The target is KC929_02990, a UPF0235 family protein from a Patescibacteria bacterium. Its binding site is a surface of beta strands and adjoining loops, met here by a helical minibinder of 83 residues.

Target sequence: MENKIRIAVRVQPNARVNRVEKVGVVSYRVMTTASPEAGKANQAVIKLLAKHLGVAASLITLISGGNARDKVFQIQT

Starting binder: MSEKERIENLVDEIAEVGVENISSELLEELLDFMFGPAPPMFELEKKLKENGFSDEEIIEIFQKVADFMVEKEEKLKEELENQ

Here is the predicted structure of the unmutated complex.
Amino acid sequence: MENKIRIAVRVQPNARVNRVEKVGVVSYRVMTTASPEAGKANQAVIKLLAKHLGVAASLITLISGGNARDKVFQIQT
Amino acid sequence: MSEKERIENLVDEIAEVGVENISSELLEELLDFMFGPAPPMFELEKKLKENGFSDEEIIEIFQKVADFMVEKEEKLKEELENQ
Repeated sequence: MENKIRIAVRVQPNARVNRVEKVGVVSYRVMTTASPEAGKANQAVIKLLAKHLGVAASLITLISGGNARDKVFQIQT
Repeated sequence: MSEKERIENLVDEIAEVGVENISSELLEELLDFMFGPAPPMFELEKKLKENGFSDEEIIEIFQKVADFMVEKEEKLKEELENQ
């Protein structure tokens, strides 16, 4: 059986830097240089989260908030 | 009602009923609060910790709200398909 966890992410697109900040037990703030267009920001965020968490990007999926700044991602563990 | 009072009421309700017994109505309130115009998850998380909730309990509360959010989006999609 797969284990999974969901995290809350506040995304700041068009930022000057790429950065991931853990701001709570299940909460992250992600700054990305990517544009806010759907898909572009989401993929950039997944790559940054994967690097920060030390997991494969394929294990991270967006489950809600596709066009919103506040998103929920699922991480397979 | 102030944000501080709203947070205190939510924490009191969770403590009163227990994480296992959070109702759909309370989940609706938590969802509305977490995705409001401020970053309220950080403030709610702080207050939960101050009231003795463990990291595991805070994770569980968020997982319940996230599951509820997904269920709401699925129900809305089904309703649109049936128009």

All structures and effects described here are computed predictions, untested by experiment. Mutations always refer to the binder.

## Positions 45, 63 and 67

Q: What do E45D in helix 3 and Q63K and D67E in helix 4 do together?

A: Predicted binding is weaker. Originally, binder Glu45 and Gln63 hydrogen-bond to the backbone of target Val25 and Arg6, respectively, and binder Asp67 forms a salt bridge with that arginine. The variant cannot be placed reliably, and no single mutation can be blamed.

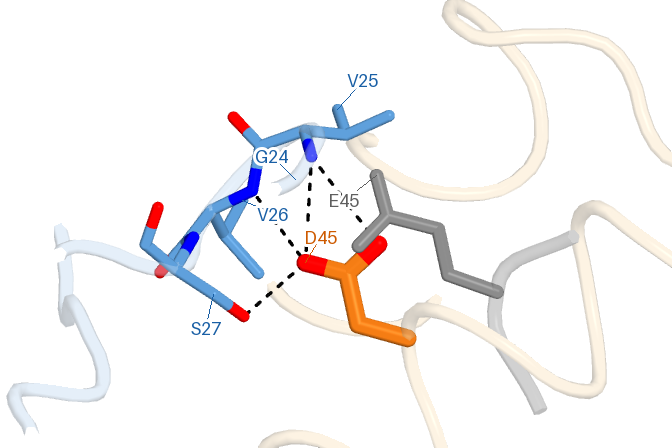
E45D near target Gly24 and Val25, with the old side chain gray, the new one orange and target residues blue. Only one of the repeated predictions is pictured each time, with dashes for its possible hydrogen bonds; the description keeps to bonds found in a majority of the models.

## Position 75

Q: Does reversing a charge in helix 4 with K75E matter?

A: Predicted affinity is about the same. Neither side chain keeps contact with the target, and the starting design stays.

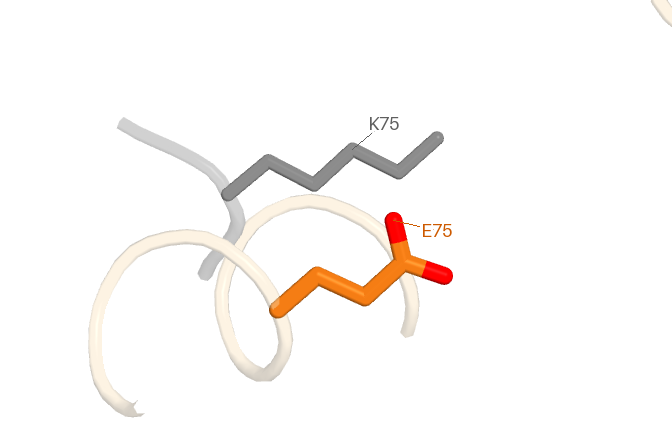
K75E, with no target residue close enough to draw.

## Positions 42, 62 and 63

Q: How does F42Y in helix 3 fare alongside F62V and Q63R in helix 4?

A: The combination is predicted to diminish binding. Binder Phe42 originally rests on target Val23 and Ser27, while binder Phe62 spans target Arg6, Ile7, Ala8, Val26 and Val72. Losing that broad packing may contribute, but the variant's position is uncertain.

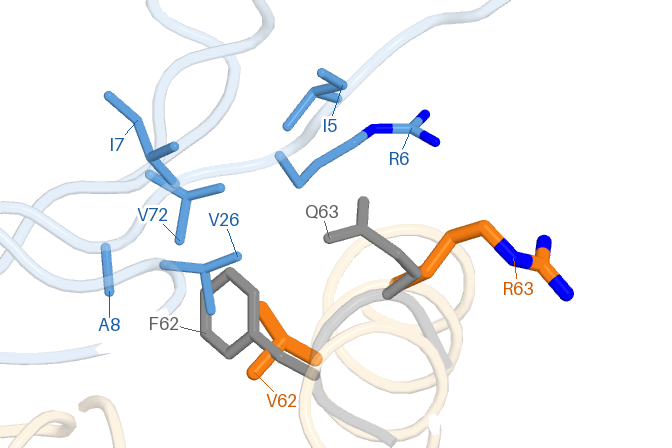
F62V and Q63R near target Arg6, Val26 and Val72.

## Positions 45, 63 and 67 again

Q: What about E45A, Q63H and D67V?

A: Predicted affinity is far lower. No dependable complex emerges. Valine cannot form the salt bridge to target Arg6, and both backbone hydrogen bonds are also at risk, so the losses may add up.

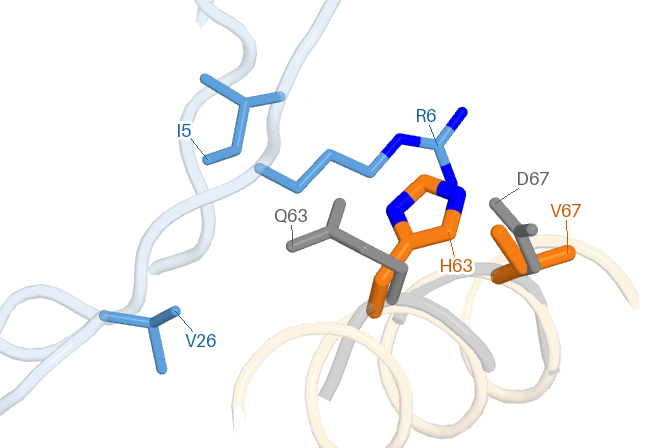
Q63H and D67V overlaid on the earlier pose, near target Ile5 and Arg6.

## Position 66

Q: What follows from A66N in helix 4?

A: Predicted binding weakens. Binder Ala66 sits against target Arg6, where a larger, polar side chain may not fit, though the new arrangement is unresolved.

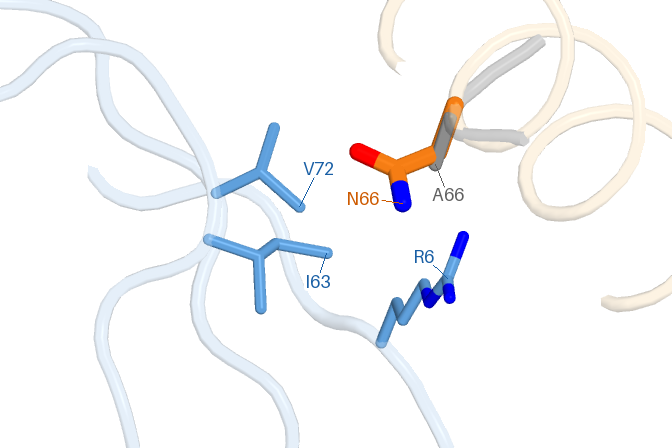
A66N overlaid on the earlier pose, near target Arg6, Ile63 and Val72.

## Position 62

Q: How does the hydrophobic swap F62L fare?

A: It lowers predicted affinity and leaves the binder's placement unclear. Leucine probably cannot cover the patch around target Ala8, Val26 and Val72 as the flat ring does.

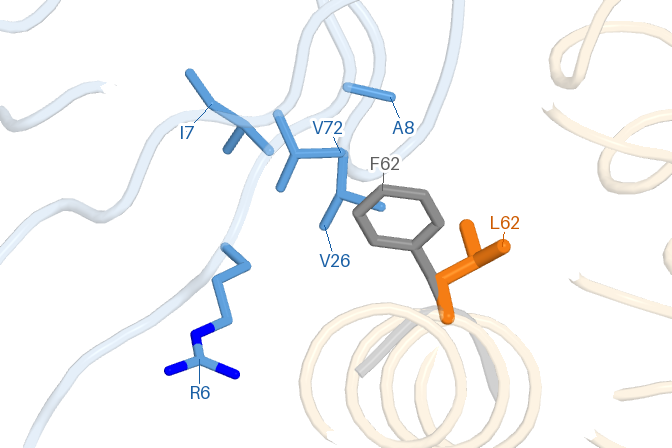
F62L beside target Ala8, Val26 and Val72.

## Position 58

Q: What does I58T do in helix 4?

A: Predicted binding hardly changes. Binder Ile58 only grazes target Val25, so threonine's lack of steady contact apparently costs little. The mutation is not kept.

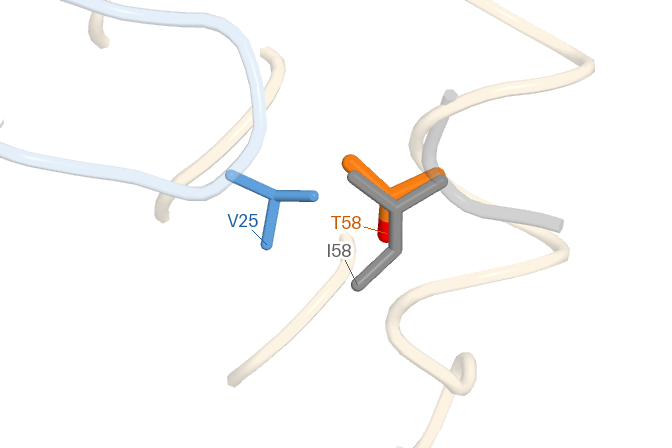
I58T near target Val25.

## Position 39

Q: What comes of adding a charge to helix 3 with P39D?

A: Predicted affinity stays about level, and proline remains. It just brushes target Arg10, whereas aspartate packs against that arginine and forms a salt bridge. Repulsion from nearby target Asp70 may cancel the gain.

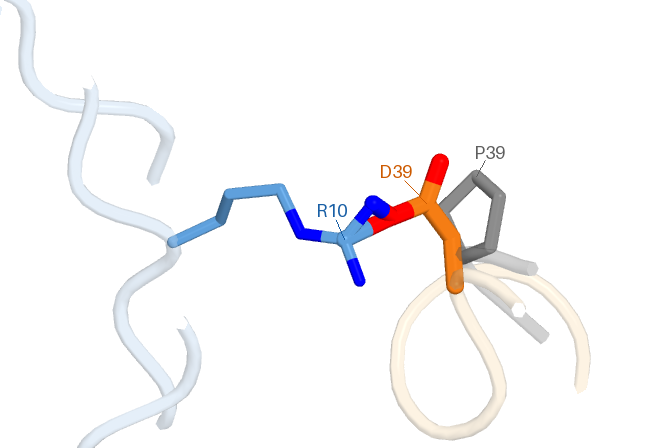
P39D beside target Arg10.

## Position 59

Q: How does helix 4 respond to I59W?

A: Predicted binding is weaker. Binder Ile59 nestles against target loop residues Val25 and Val26. Tryptophan may be too bulky there, although no reliable structure confirms this.

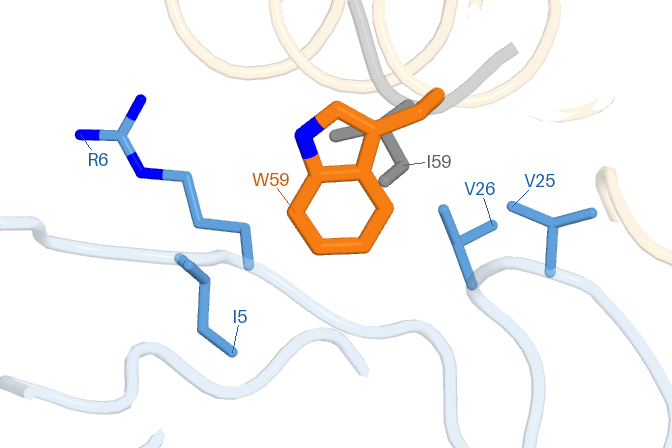
I59W near target Val25 and Val26.

## Positions 59, 62 and 70

Q: What happens with I59M, F62D and V70K, all in helix 4?

A: Predicted affinity is much lower, with no clear binding mode. Binder Ile59 and Phe62 supply hydrophobic packing, and binder Val70 skims target Arg6 and Ile63. Burying new charges is plausibly costly, but the mutations' effects cannot be separated.

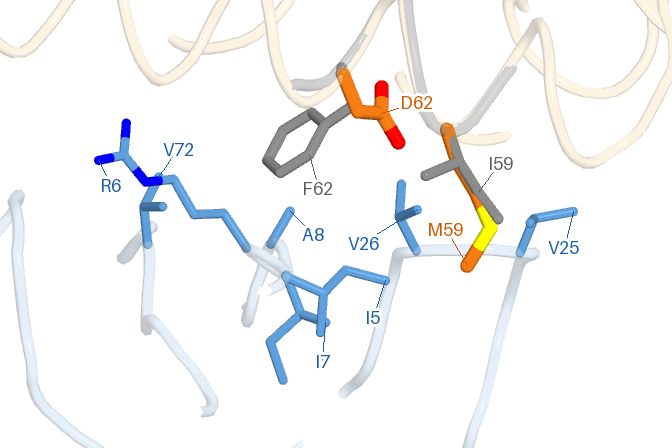
F62D and I59M overlaid on the earlier pose, near target Val25, Val26 and Val72.

## Position 35

Q: What does F35Y do in helix 2?

A: It is predicted to diminish binding. Binder Phe35 lies against target Asp70 and Val72. The added hydroxyl may lack room or a partner, but its placement is uncertain.

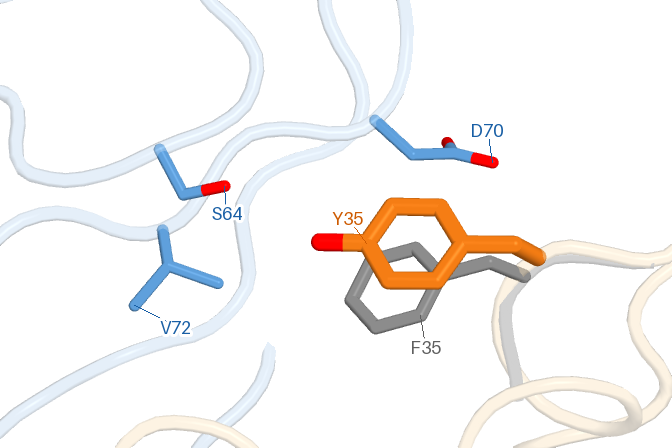
F35Y overlaid on the earlier pose, near target Asp70 and Val72.

## Positions 40, 69 and 75

Q: How does P40A in helix 3 fare with M69F and K75E in helix 4?

A: Predicted binding is far stronger, making this the best design so far. Binder Phe69 keeps methionine's contacts with target Ser64 and Val72 and also reaches target Asp70. Binder positions 40 and 75 have no steady contact before or after.

The binder shifts: its Met34 and Phe35 gain target Ala8, and its Ala38 gains target Val23. Meanwhile, its Asp55, Ile59 and Phe62 leave target Val25, Val26 and Arg6, respectively. The broad ring may suit the strand surface, but removing proline could also reshape helix 3. All three mutations carry forward.

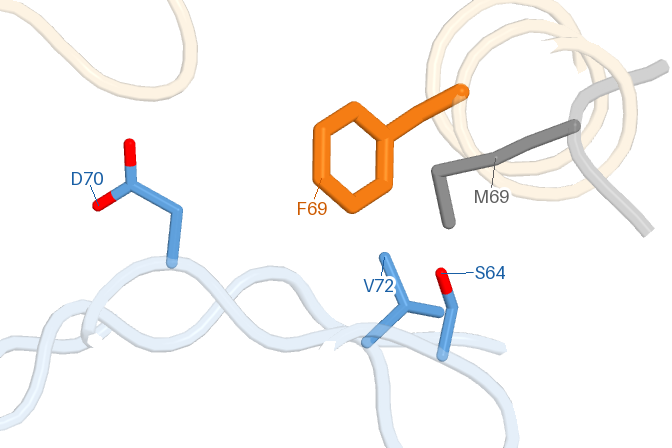
M69F beside target Ser64, Asp70 and Val72.

## Position 62 again

Q: What does F62V do alone in this new setting?

A: Predicted affinity is far lower. Valine packs against target Val26, which the ring now only grazes. However, binder Phe69 loses target Asp70, and binder Val70 loses target Ser64 and Val72. The Phe62 ring may therefore help position helix 4.

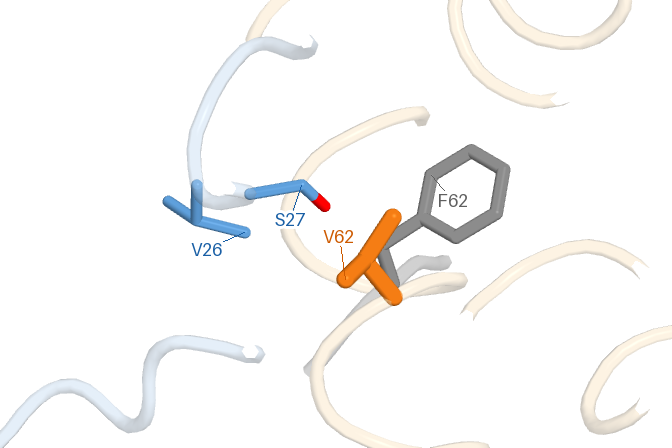
F62V near target Val26 and Ser27.

## Position 63

Q: What is the effect of Q63E, which swaps an amide for an acid?

A: Predicted binding is much weaker. Binder Gln63 packs against target Ile5 and Arg6 and hydrogen-bonds to the latter's backbone, while glutamate merely brushes target Lys4 and Ile5. A carboxylate cannot donate a hydrogen bond, which may explain the loss.

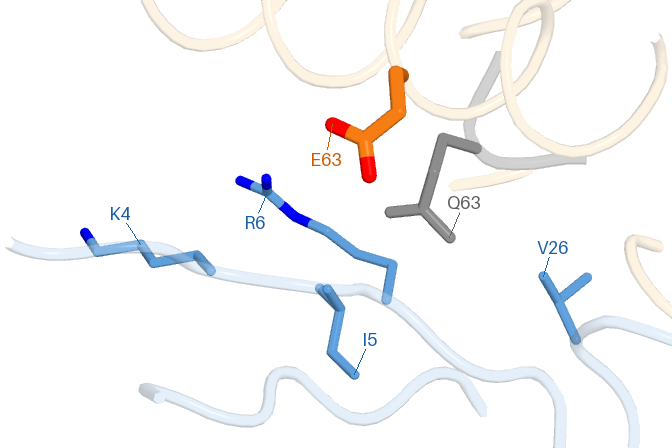
Q63E near target Lys4, Ile5 and Arg6.

## Position 42

Q: How does F42Y fare by itself?

A: It is predicted to boost binding and is kept. Tyrosine touches target Val23 more lightly than phenylalanine does, but the backbones of binder Met34 and Gly36 gain hydrogen bonds to target Arg29. The benefit thus seems indirect.

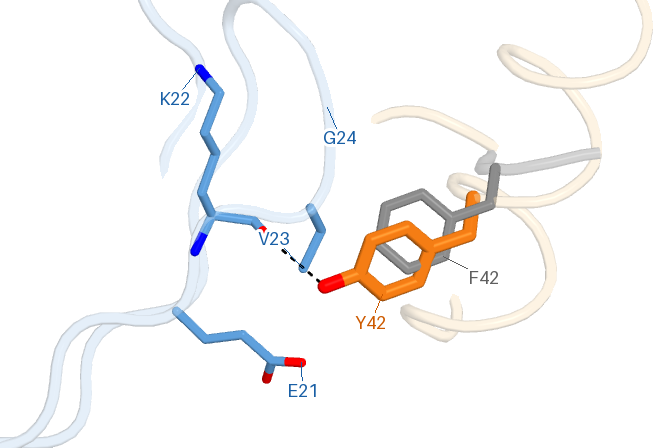
F42Y near target Glu21 and Val23.

## Position 65

Q: What does trimming a helix 4 side chain with V65A do?

A: Predicted affinity is higher, giving the best design so far. Neither residue steadily contacts the target. Binder Met41 moves from target Val23 to Gly24, binder Phe62 settles onto target Val26, and binder Ile58 leaves target Val25. The helices may repack, but these contacts do not clearly explain the gain.

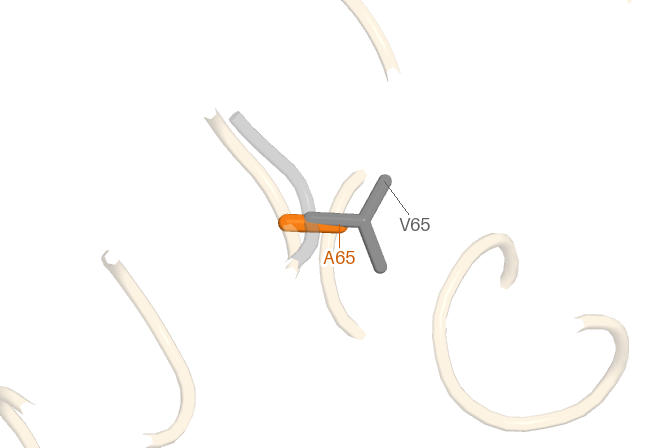
V65A, with no target residue close enough to draw.

## Isoleucine at position 35

Q: What happens with F35I?

A: Predicted binding is far weaker. Binder Phe35 now contacts target Ala8, Val9, Arg10, Asp70 and Lys71, and its backbone hydrogen-bonds to that arginine. The variant has no trustworthy placement; shorter, branched isoleucine probably cannot fill this space.

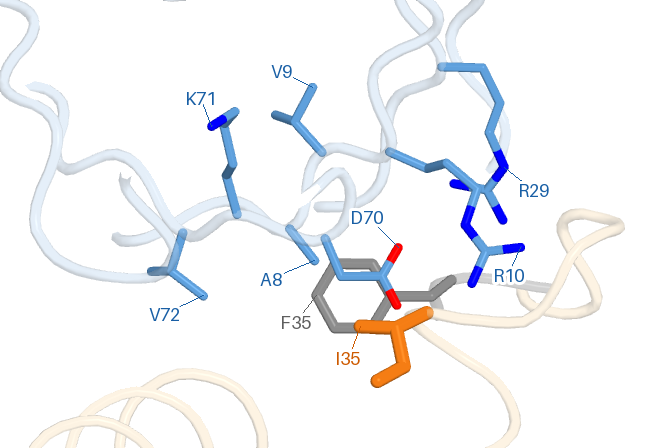
F35I overlaid on the earlier pose, near target Ala8, Arg10 and Asp70.

## Tryptophan at position 35

Q: What happens with F35W?

A: It is predicted to diminish binding greatly. Tryptophan retains target Ala8, Arg10 and Asp70 and adds a backbone hydrogen bond to target Arg29, but loses target Val9 and Lys71. Binder Phe69 also loses target Asp70, suggesting that the larger ring seats poorly and disturbs its neighbor.

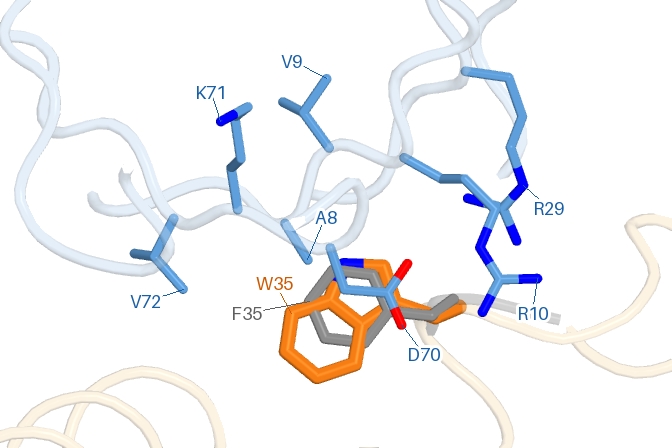
F35W near target Ala8, Arg10, Arg29 and Asp70.

## What the predictions favor

The best design overall carries P40A, F42Y, V65A, M69F and K75E. Its interface is confidently modelled, and predicted binding is far stronger than at the start.

Final binder: MSEKERIENLVDEIAEVGVENISSELLEELLDFMFGPAPAMYELEKKLKENGFSDEEIIEIFQKAADFFVEKEEELKEELENQ

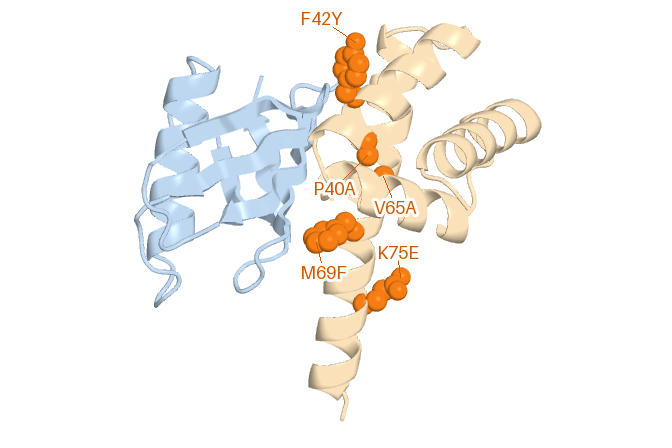
The final complex, with the target pale blue, the binder pale orange and mutated side chains as orange spheres.

The predictions favor phenylalanine at binder position 35, against the target strands bearing Ala8 and Asp70, and at position 62, by target Val26. Binder Phe69 and Val70 provide hydrophobic cover for target Val72, as binder Ile59 does for target Val25. Tyrosine at binder position 42 and alanine at 65 appear to help indirectly.

Polar contacts frame this packing. An amide is favored at binder position 63, for the backbone of target Arg6. The best design also retains acidic Glu45, Asp67 and Glu73, which meet the target's Val25 backbone, Arg6 and Ser64, respectively.

In the binder, the predictions argue against resizing Phe35, shrinking Phe62, charging Gln63, or placing tryptophan at 59 or asparagine at 66. A new salt bridge may also bring nothing when a like charge sits close by.